# Side-chain mutations in a minibinder against a DUF7738 protein

The starting design is an 80-residue helical minibinder that lies across strands and loops of its target, a DUF7738 domain-containing protein from Gammaproteobacteria.

Target sequence: MEFDKGSFSINGKNARIGATTAEWISALGTNYRYADPKSADMMIWDDLGIFVYTDLPRKDQVSSVAFAFHKNPTADLALPGTGQAIRPKRMFNGEVVIGSGRFNADMKIGDIPAASNMTFEVHCSSGIATCTTNRVDGSSRGYSIYFTVDEKRYDSVPYTIEISRAL

Starting binder: MTVREEVELEKLQYKALYLDAVQRGLQKAFGELESNDKEEHERIDKVFVKILKKGMKALDEYFDKELKRREAEAARTGRR

Helix 1 supplies most of the interface, running from the target loop around Ala78 to the strands bearing Thr130 and Tyr146. Its Asp20, Arg24 and Lys28 form salt bridges along the way. A connecting loop leads into helix 2, which meets the target loop from His123 to Ile128.

All structures and effects on binding are computed, and none has been measured. Each variant mutates the running best binder, initially the starting design.

## Glutamine 27 to glutamate, lysine 38 to arginine

Per the model, binding moves downward after these two mutations. Gln27 in helix 1 hydrogen-bonds to target Thr130 and rests against Tyr146, whereas Lys38 in helix 2 has no steady contact. The variant cannot be placed reliably, perhaps because a charge is poorly tolerated at 27, and is set aside.

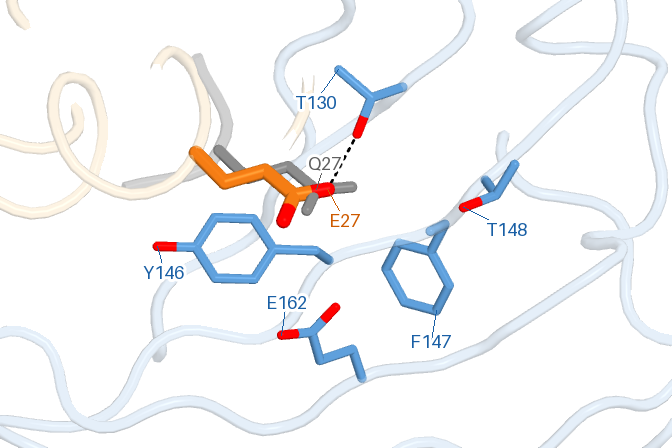
Glutamine 27 to glutamate, with the old side chain gray, the new one orange, and target residues including Thr130 and Tyr146 blue. Dashes in these pictures mark polar contacts in a single prediction; the discussion ignores those that don't recur across predictions.

## Glutamine 23 to leucine, arginine 24 to tyrosine

The predicted outcome of this helix 1 pair is a loss of engagement. Gln23 lies against target Ile128 and hydrogen-bonds to the Ala129 backbone, while Arg24 rests on target Tyr53 and pairs with Asp55 and Glu162. Leucine cannot supply that hydrogen bond, nor tyrosine those salt bridges, but no dependable structure emerges to show which matters.

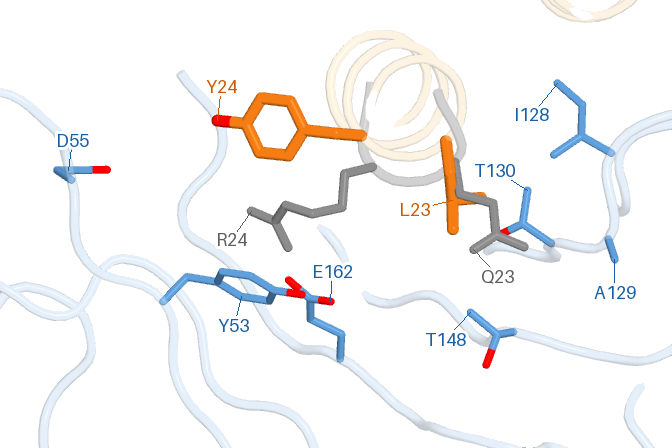
Glutamine 23 to leucine and arginine 24 to tyrosine, with target Tyr53, Asp55, Ile128, Ala129 and Glu162.

## Glutamate 32 to serine, phenylalanine 48 to isoleucine

The computed effect of these mutations is unfavorable for binding. Glu32 in helix 1 touches the target's terminal Leu167 and hydrogen-bonds to its backbone, and Phe48 in helix 2 grazes target Ile128. With both side chains shortened, the binder's placement is uncertain and the cause unresolved. The starting design stands.

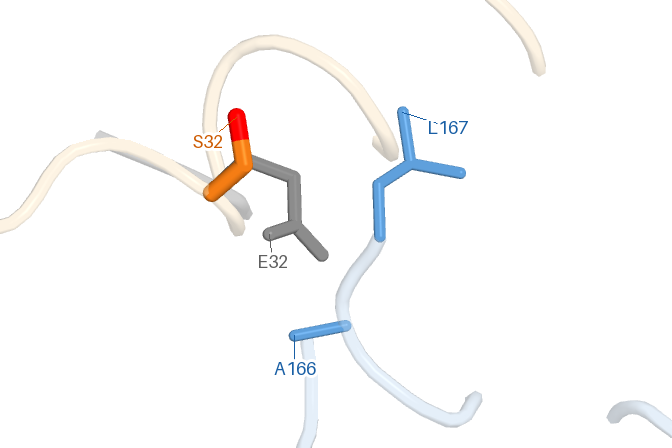
Glutamate 32 to serine, with target Ala166 and Leu167.

## Asparagine 36 to aspartate, histidine 41 to tyrosine

Modelled binding rises with this pair, and both mutations are carried forward. In helix 2, Tyr41 keeps the histidine's packing against target His123 and adds a hydrogen bond to Asn134, plausibly through its longer reach. The binder backbone at Phe30 also bonds to Asn134, and binder Gln23 shifts its hydrogen bond from target Ala129 to Thr148.

In the connecting loop, Asn36 only brushes target Glu121, and Asp36 puts a like charge beside it. The tyrosine therefore seems the likelier contributor, although neither mutation is tested alone.

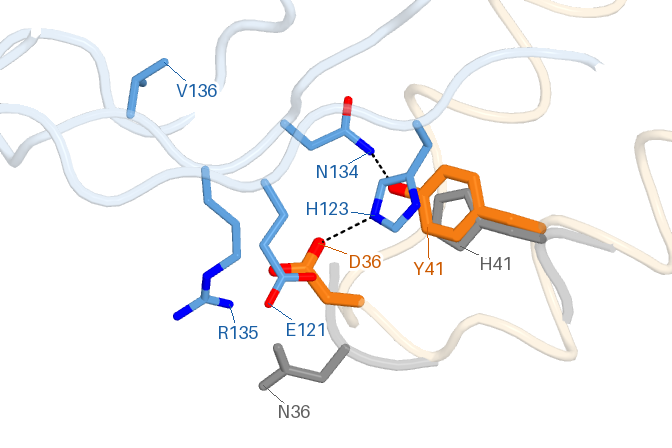
Histidine 41 to tyrosine and asparagine 36 to aspartate, with target Glu121, His123 and Asn134.

## Glutamine 13 to methionine, arginine 24 to methionine

The expected outcome of the two methionines is weaker engagement, and they are dropped. Met13, early in helix 1, lies against target Pro80 as the glutamine does. Met24 loses the arginine's contact with target Tyr53 and its salt bridge to Glu162, which probably explains the decline. The backbone bond from binder Phe30 to target Asn134 also disappears.

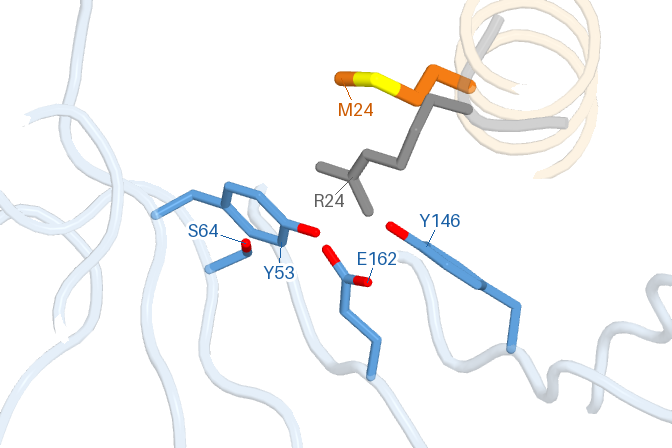
Arginine 24 to methionine, with target Tyr53 and Glu162.

## Glutamine 13 to isoleucine, aspartate 45 to tyrosine

The predicted effect of this pair is strongly unfavorable for binding. In the running best, Gln13 touches target Pro80, and Asp45 in helix 2 hydrogen-bonds to target Ser125 and Ser126, including the latter's backbone. A compact carboxylate suits this cluster of donors, and a bulky ring may not fit. The variant yields no trustworthy complex in which to check that inference.

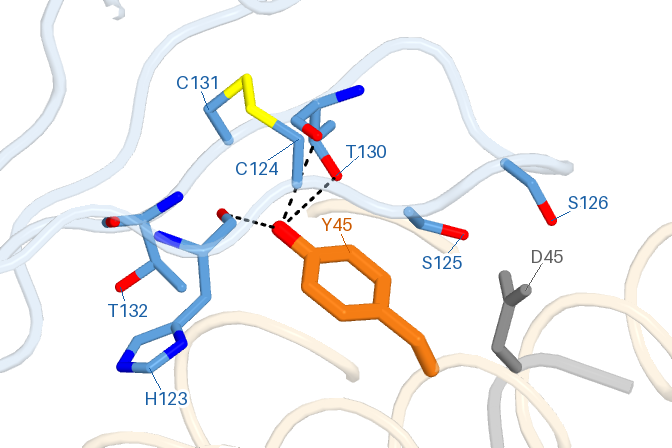
Aspartate 45 to tyrosine, with target His123, Ser125 and Ser126.

## Glutamine 23 to histidine, phenylalanine 30 to lysine

Per the model, binding falls far below the running best after these mutations. Beforehand, Gln23 contacts target Ile128 and Thr130 and bonds to Thr148, while Phe30, late in helix 1, covers target Thr132. Afterward, the binder has no reliable position. Exchanging a packed ring for a charge could be costly, though the histidine may contribute.

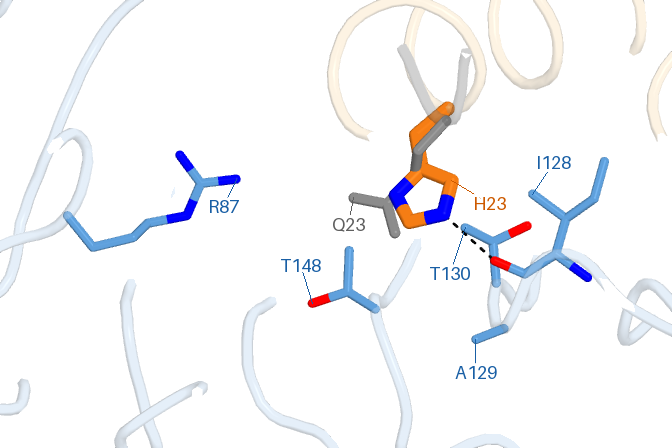
Glutamine 23 to histidine, with target Ile128, Thr130 and Thr148.

## Phenylalanine 30 to tryptophan

The computed outcome of tryptophan at 30 is improved engagement, and it joins the running best. Where phenylalanine covers only target Thr132, the larger indole also spans Cys124, Ser125, Thr130 and Cys131, and the backbone bond to Asn134 persists. Fuller coverage of this patch between loop and strand likely explains the gain.

Nearby, binder Asp36 gains contact with target Phe120 and a bond to the Glu121 backbone, and binder Tyr41 reaches target Thr132. Some contacts lapse, including the bond from binder Gln23 to target Thr148.

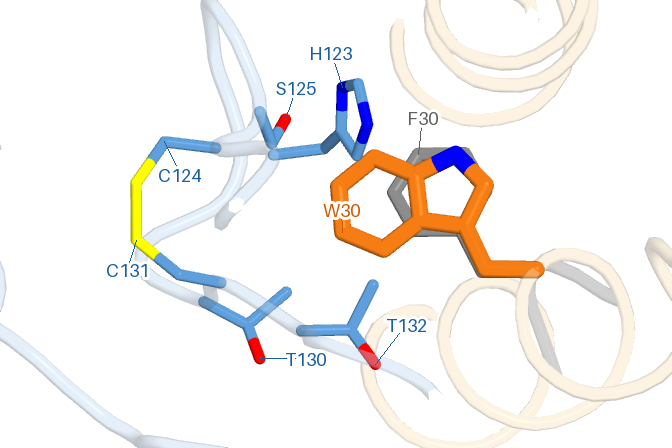
Phenylalanine 30 to tryptophan, with target Cys124, Ser125, Thr130, Cys131 and Thr132.

## Glutamine 27 to isoleucine

The modelled effect of isoleucine at 27 is unfavorable for binding, so glutamine stays. Packing and a backbone bond to target Tyr146 survive, but the nonpolar side chain cannot hydrogen-bond to Thr130, suggesting that this bond is useful. Binder Trp30 also loses target Cys124, and binder Asp36 loses its hold on target Phe120 and the Glu121 backbone.

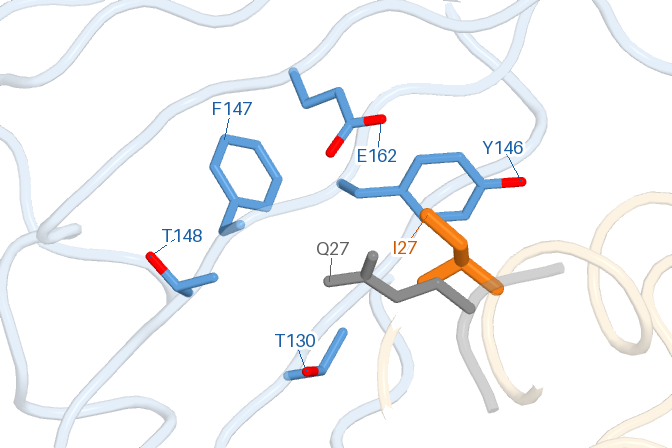
Glutamine 27 to isoleucine, with target Thr130 and Tyr146.

## Arginine 24 to lysine, leucine 33 to arginine

This pair brings a predicted loss of engagement. Lys24 retains the arginine's contacts with target Tyr53 and Glu162. Binder loop residue 33 only skims the target, near Phe120 and Asn134 as leucine and near Asn134 and Arg135 as arginine. These direct contacts explain little, but binder Trp30 trades target Cys124, Ser125 and Thr130 for His123, which may matter.

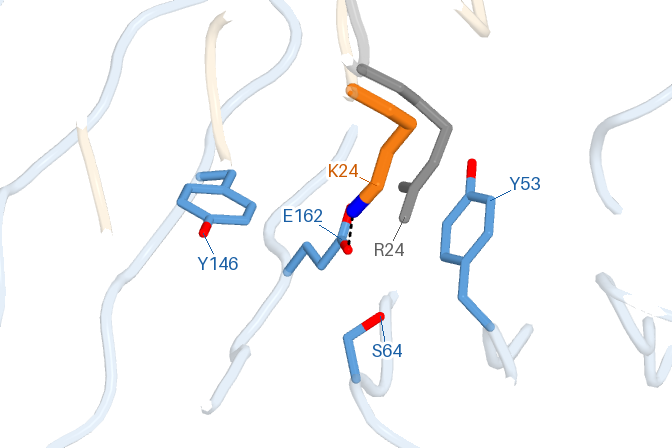
Arginine 24 to lysine, with target Tyr53 and Glu162.

## Leucine 19 to serine, phenylalanine 48 to glutamate

The expected effect of these polar replacements is unfavorable for binding. Leu19 in helix 1 and Phe48 in helix 2 both lightly touch target Ile128. Ser19 has no steady contact, and Glu48 remains marginal. Because the binder gains contacts elsewhere, the interface offers no clear explanation, though a less hydrophobic setting for Ile128 is one possibility.

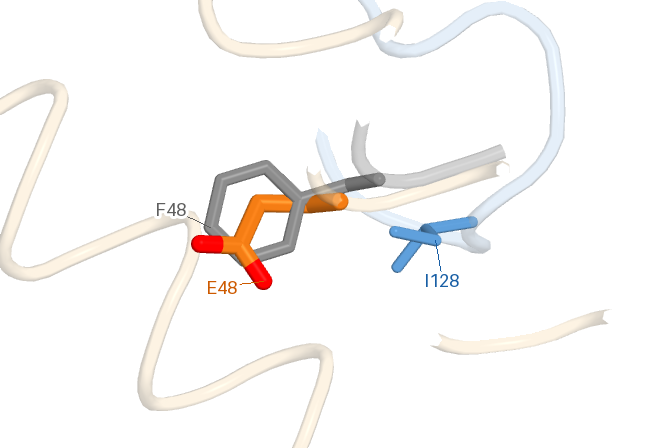
Phenylalanine 48 to glutamate, with target Ile128.

## Aspartate 20 to phenylalanine, glutamine 23 to glutamate

Computed binding moves upward with these helix 1 mutations, and both are kept. Asp20 touches target Ile86 and pairs with Arg87. Phe20 gives up the salt bridge but lies against target Thr74, Ala75, Ala78 and Ile86, whose nonpolar groups suit a ring. Glu23 retains target Ile128 and Thr130 and adds packing and a hydrogen bond at Thr148.

Binder Gln13 shifts from target Ala78 and Pro80 to Leu77, and binder Ala16 gains target Leu77 and Ala78. This variant does not separate the two mutations' contributions.

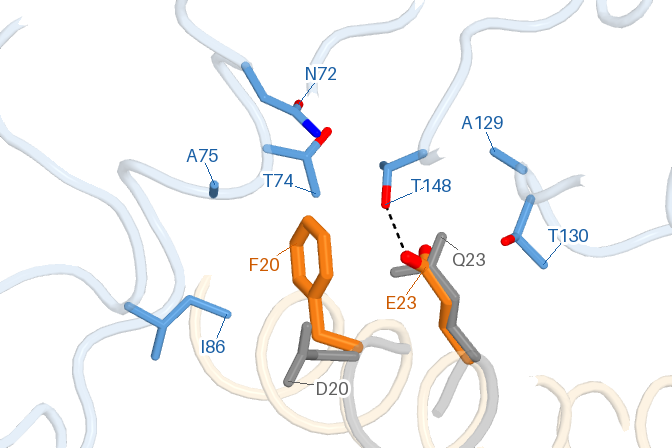
Aspartate 20 to phenylalanine and glutamine 23 to glutamate, with target Thr74, Ala75, Ile86, Thr130 and Thr148.

## Glutamate 23 to leucine

Leucine at 23 leaves predicted engagement about the same, and glutamate is retained. Leucine still meets target Ile128 and Thr130 but loses Thr148, so that hydrogen bond appears dispensable. This hints that Phe20 drives the preceding gain and Tyr24 the earlier loss alongside Leu23, although the backgrounds differ.

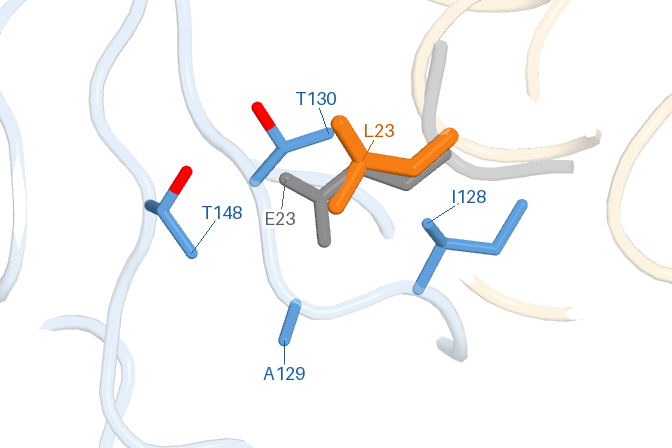
Glutamate 23 to leucine, with target Ile128, Thr130 and Thr148.

## Glutamate 23 to arginine

The modelled effect of arginine at 23 is unfavorable for binding. It preserves packing against target Ile128, Thr130 and Thr148, but loses the hydrogen bond and brings positive charge near Arg87. Since leucine also lacks that bond, repulsion is the likelier cause. Binder Gln13 and Ala16 also lose contacts with the target loop around Leu77.

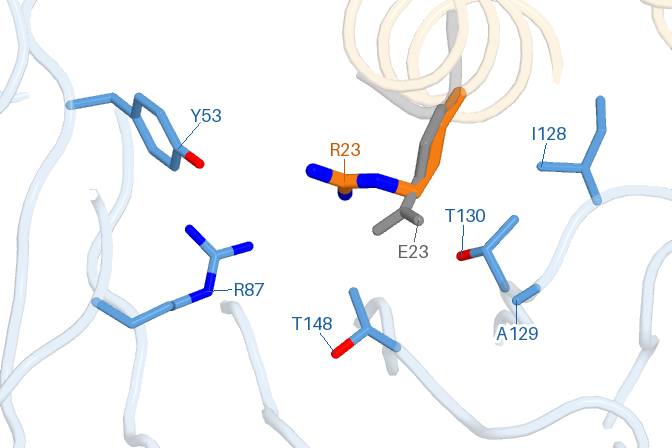
Glutamate 23 to arginine, with target Arg87, Ile128, Thr130 and Thr148.

## Phenylalanine 20 to glutamate, tryptophan 30 to methionine

Per the model, binding drops sharply after these two mutations. Glu20 keeps target Ile86, pairs with Arg87 and hydrogen-bonds to Tyr53, but leaves Thr74, Ala75 and Ala78. Met30 retains only target Thr132 from the tryptophan's broad footprint. The new polar contacts apparently cannot offset the removal of both rings.

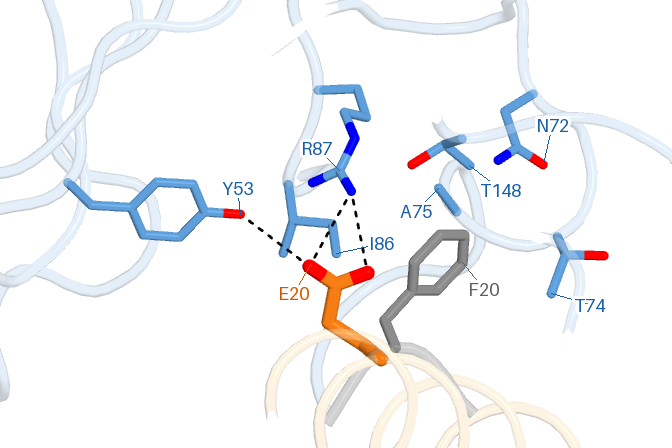
Phenylalanine 20 to glutamate, with target Tyr53, Thr74, Ala75, Ile86 and Arg87.

## The resulting design and what the predictions favor

The overall best carries aspartate 20 to phenylalanine, glutamine 23 to glutamate, phenylalanine 30 to tryptophan, asparagine 36 to aspartate and histidine 41 to tyrosine. It is predicted to bind far better than the start, with a confidently modelled interface.

Final binder: MTVREEVELEKLQYKALYLFAVERGLQKAWGELESDDKEEYERIDKVFVKILKKGMKALDEYFDKELKRREAEAARTGRR

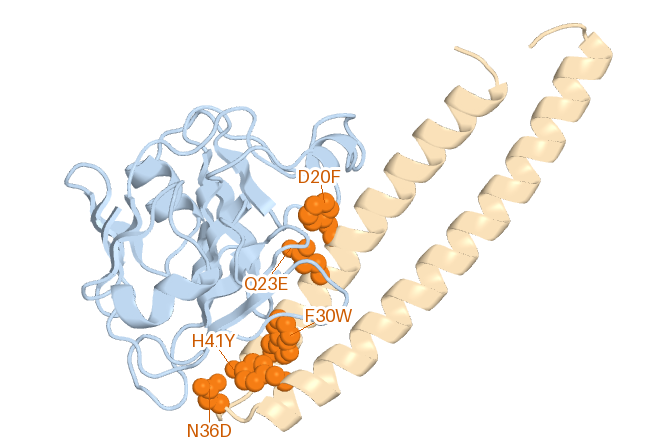
The whole final complex, with the target pale blue, the binder pale orange and side chains that differ from the start as orange spheres.

The predictions favor large aromatic side chains at two sites on helix 1: tryptophan at 30, between target Cys124 and Thr132, and phenylalanine at 20, against target Thr74, Ala75, Ala78 and Ile86. Only the tryptophan's benefit is isolated. Between them, binder position 27 prefers glutamine, which bonds to target Thr130, while 23 accepts glutamate or leucine.

Paired mutations give more tentative support to arginine at 24 for target Tyr53 and Glu162, to aspartate at 45 for the target's serine loop, and to Tyr41 with Asp36 around target His123.

The changes to avoid are a positive charge at binder position 23 near target Arg87, isoleucine at 27 and, on paired evidence, a bulky ring at 45, loss of the aromatic anchors, or polar replacements for the peripheral Leu19 and Phe48.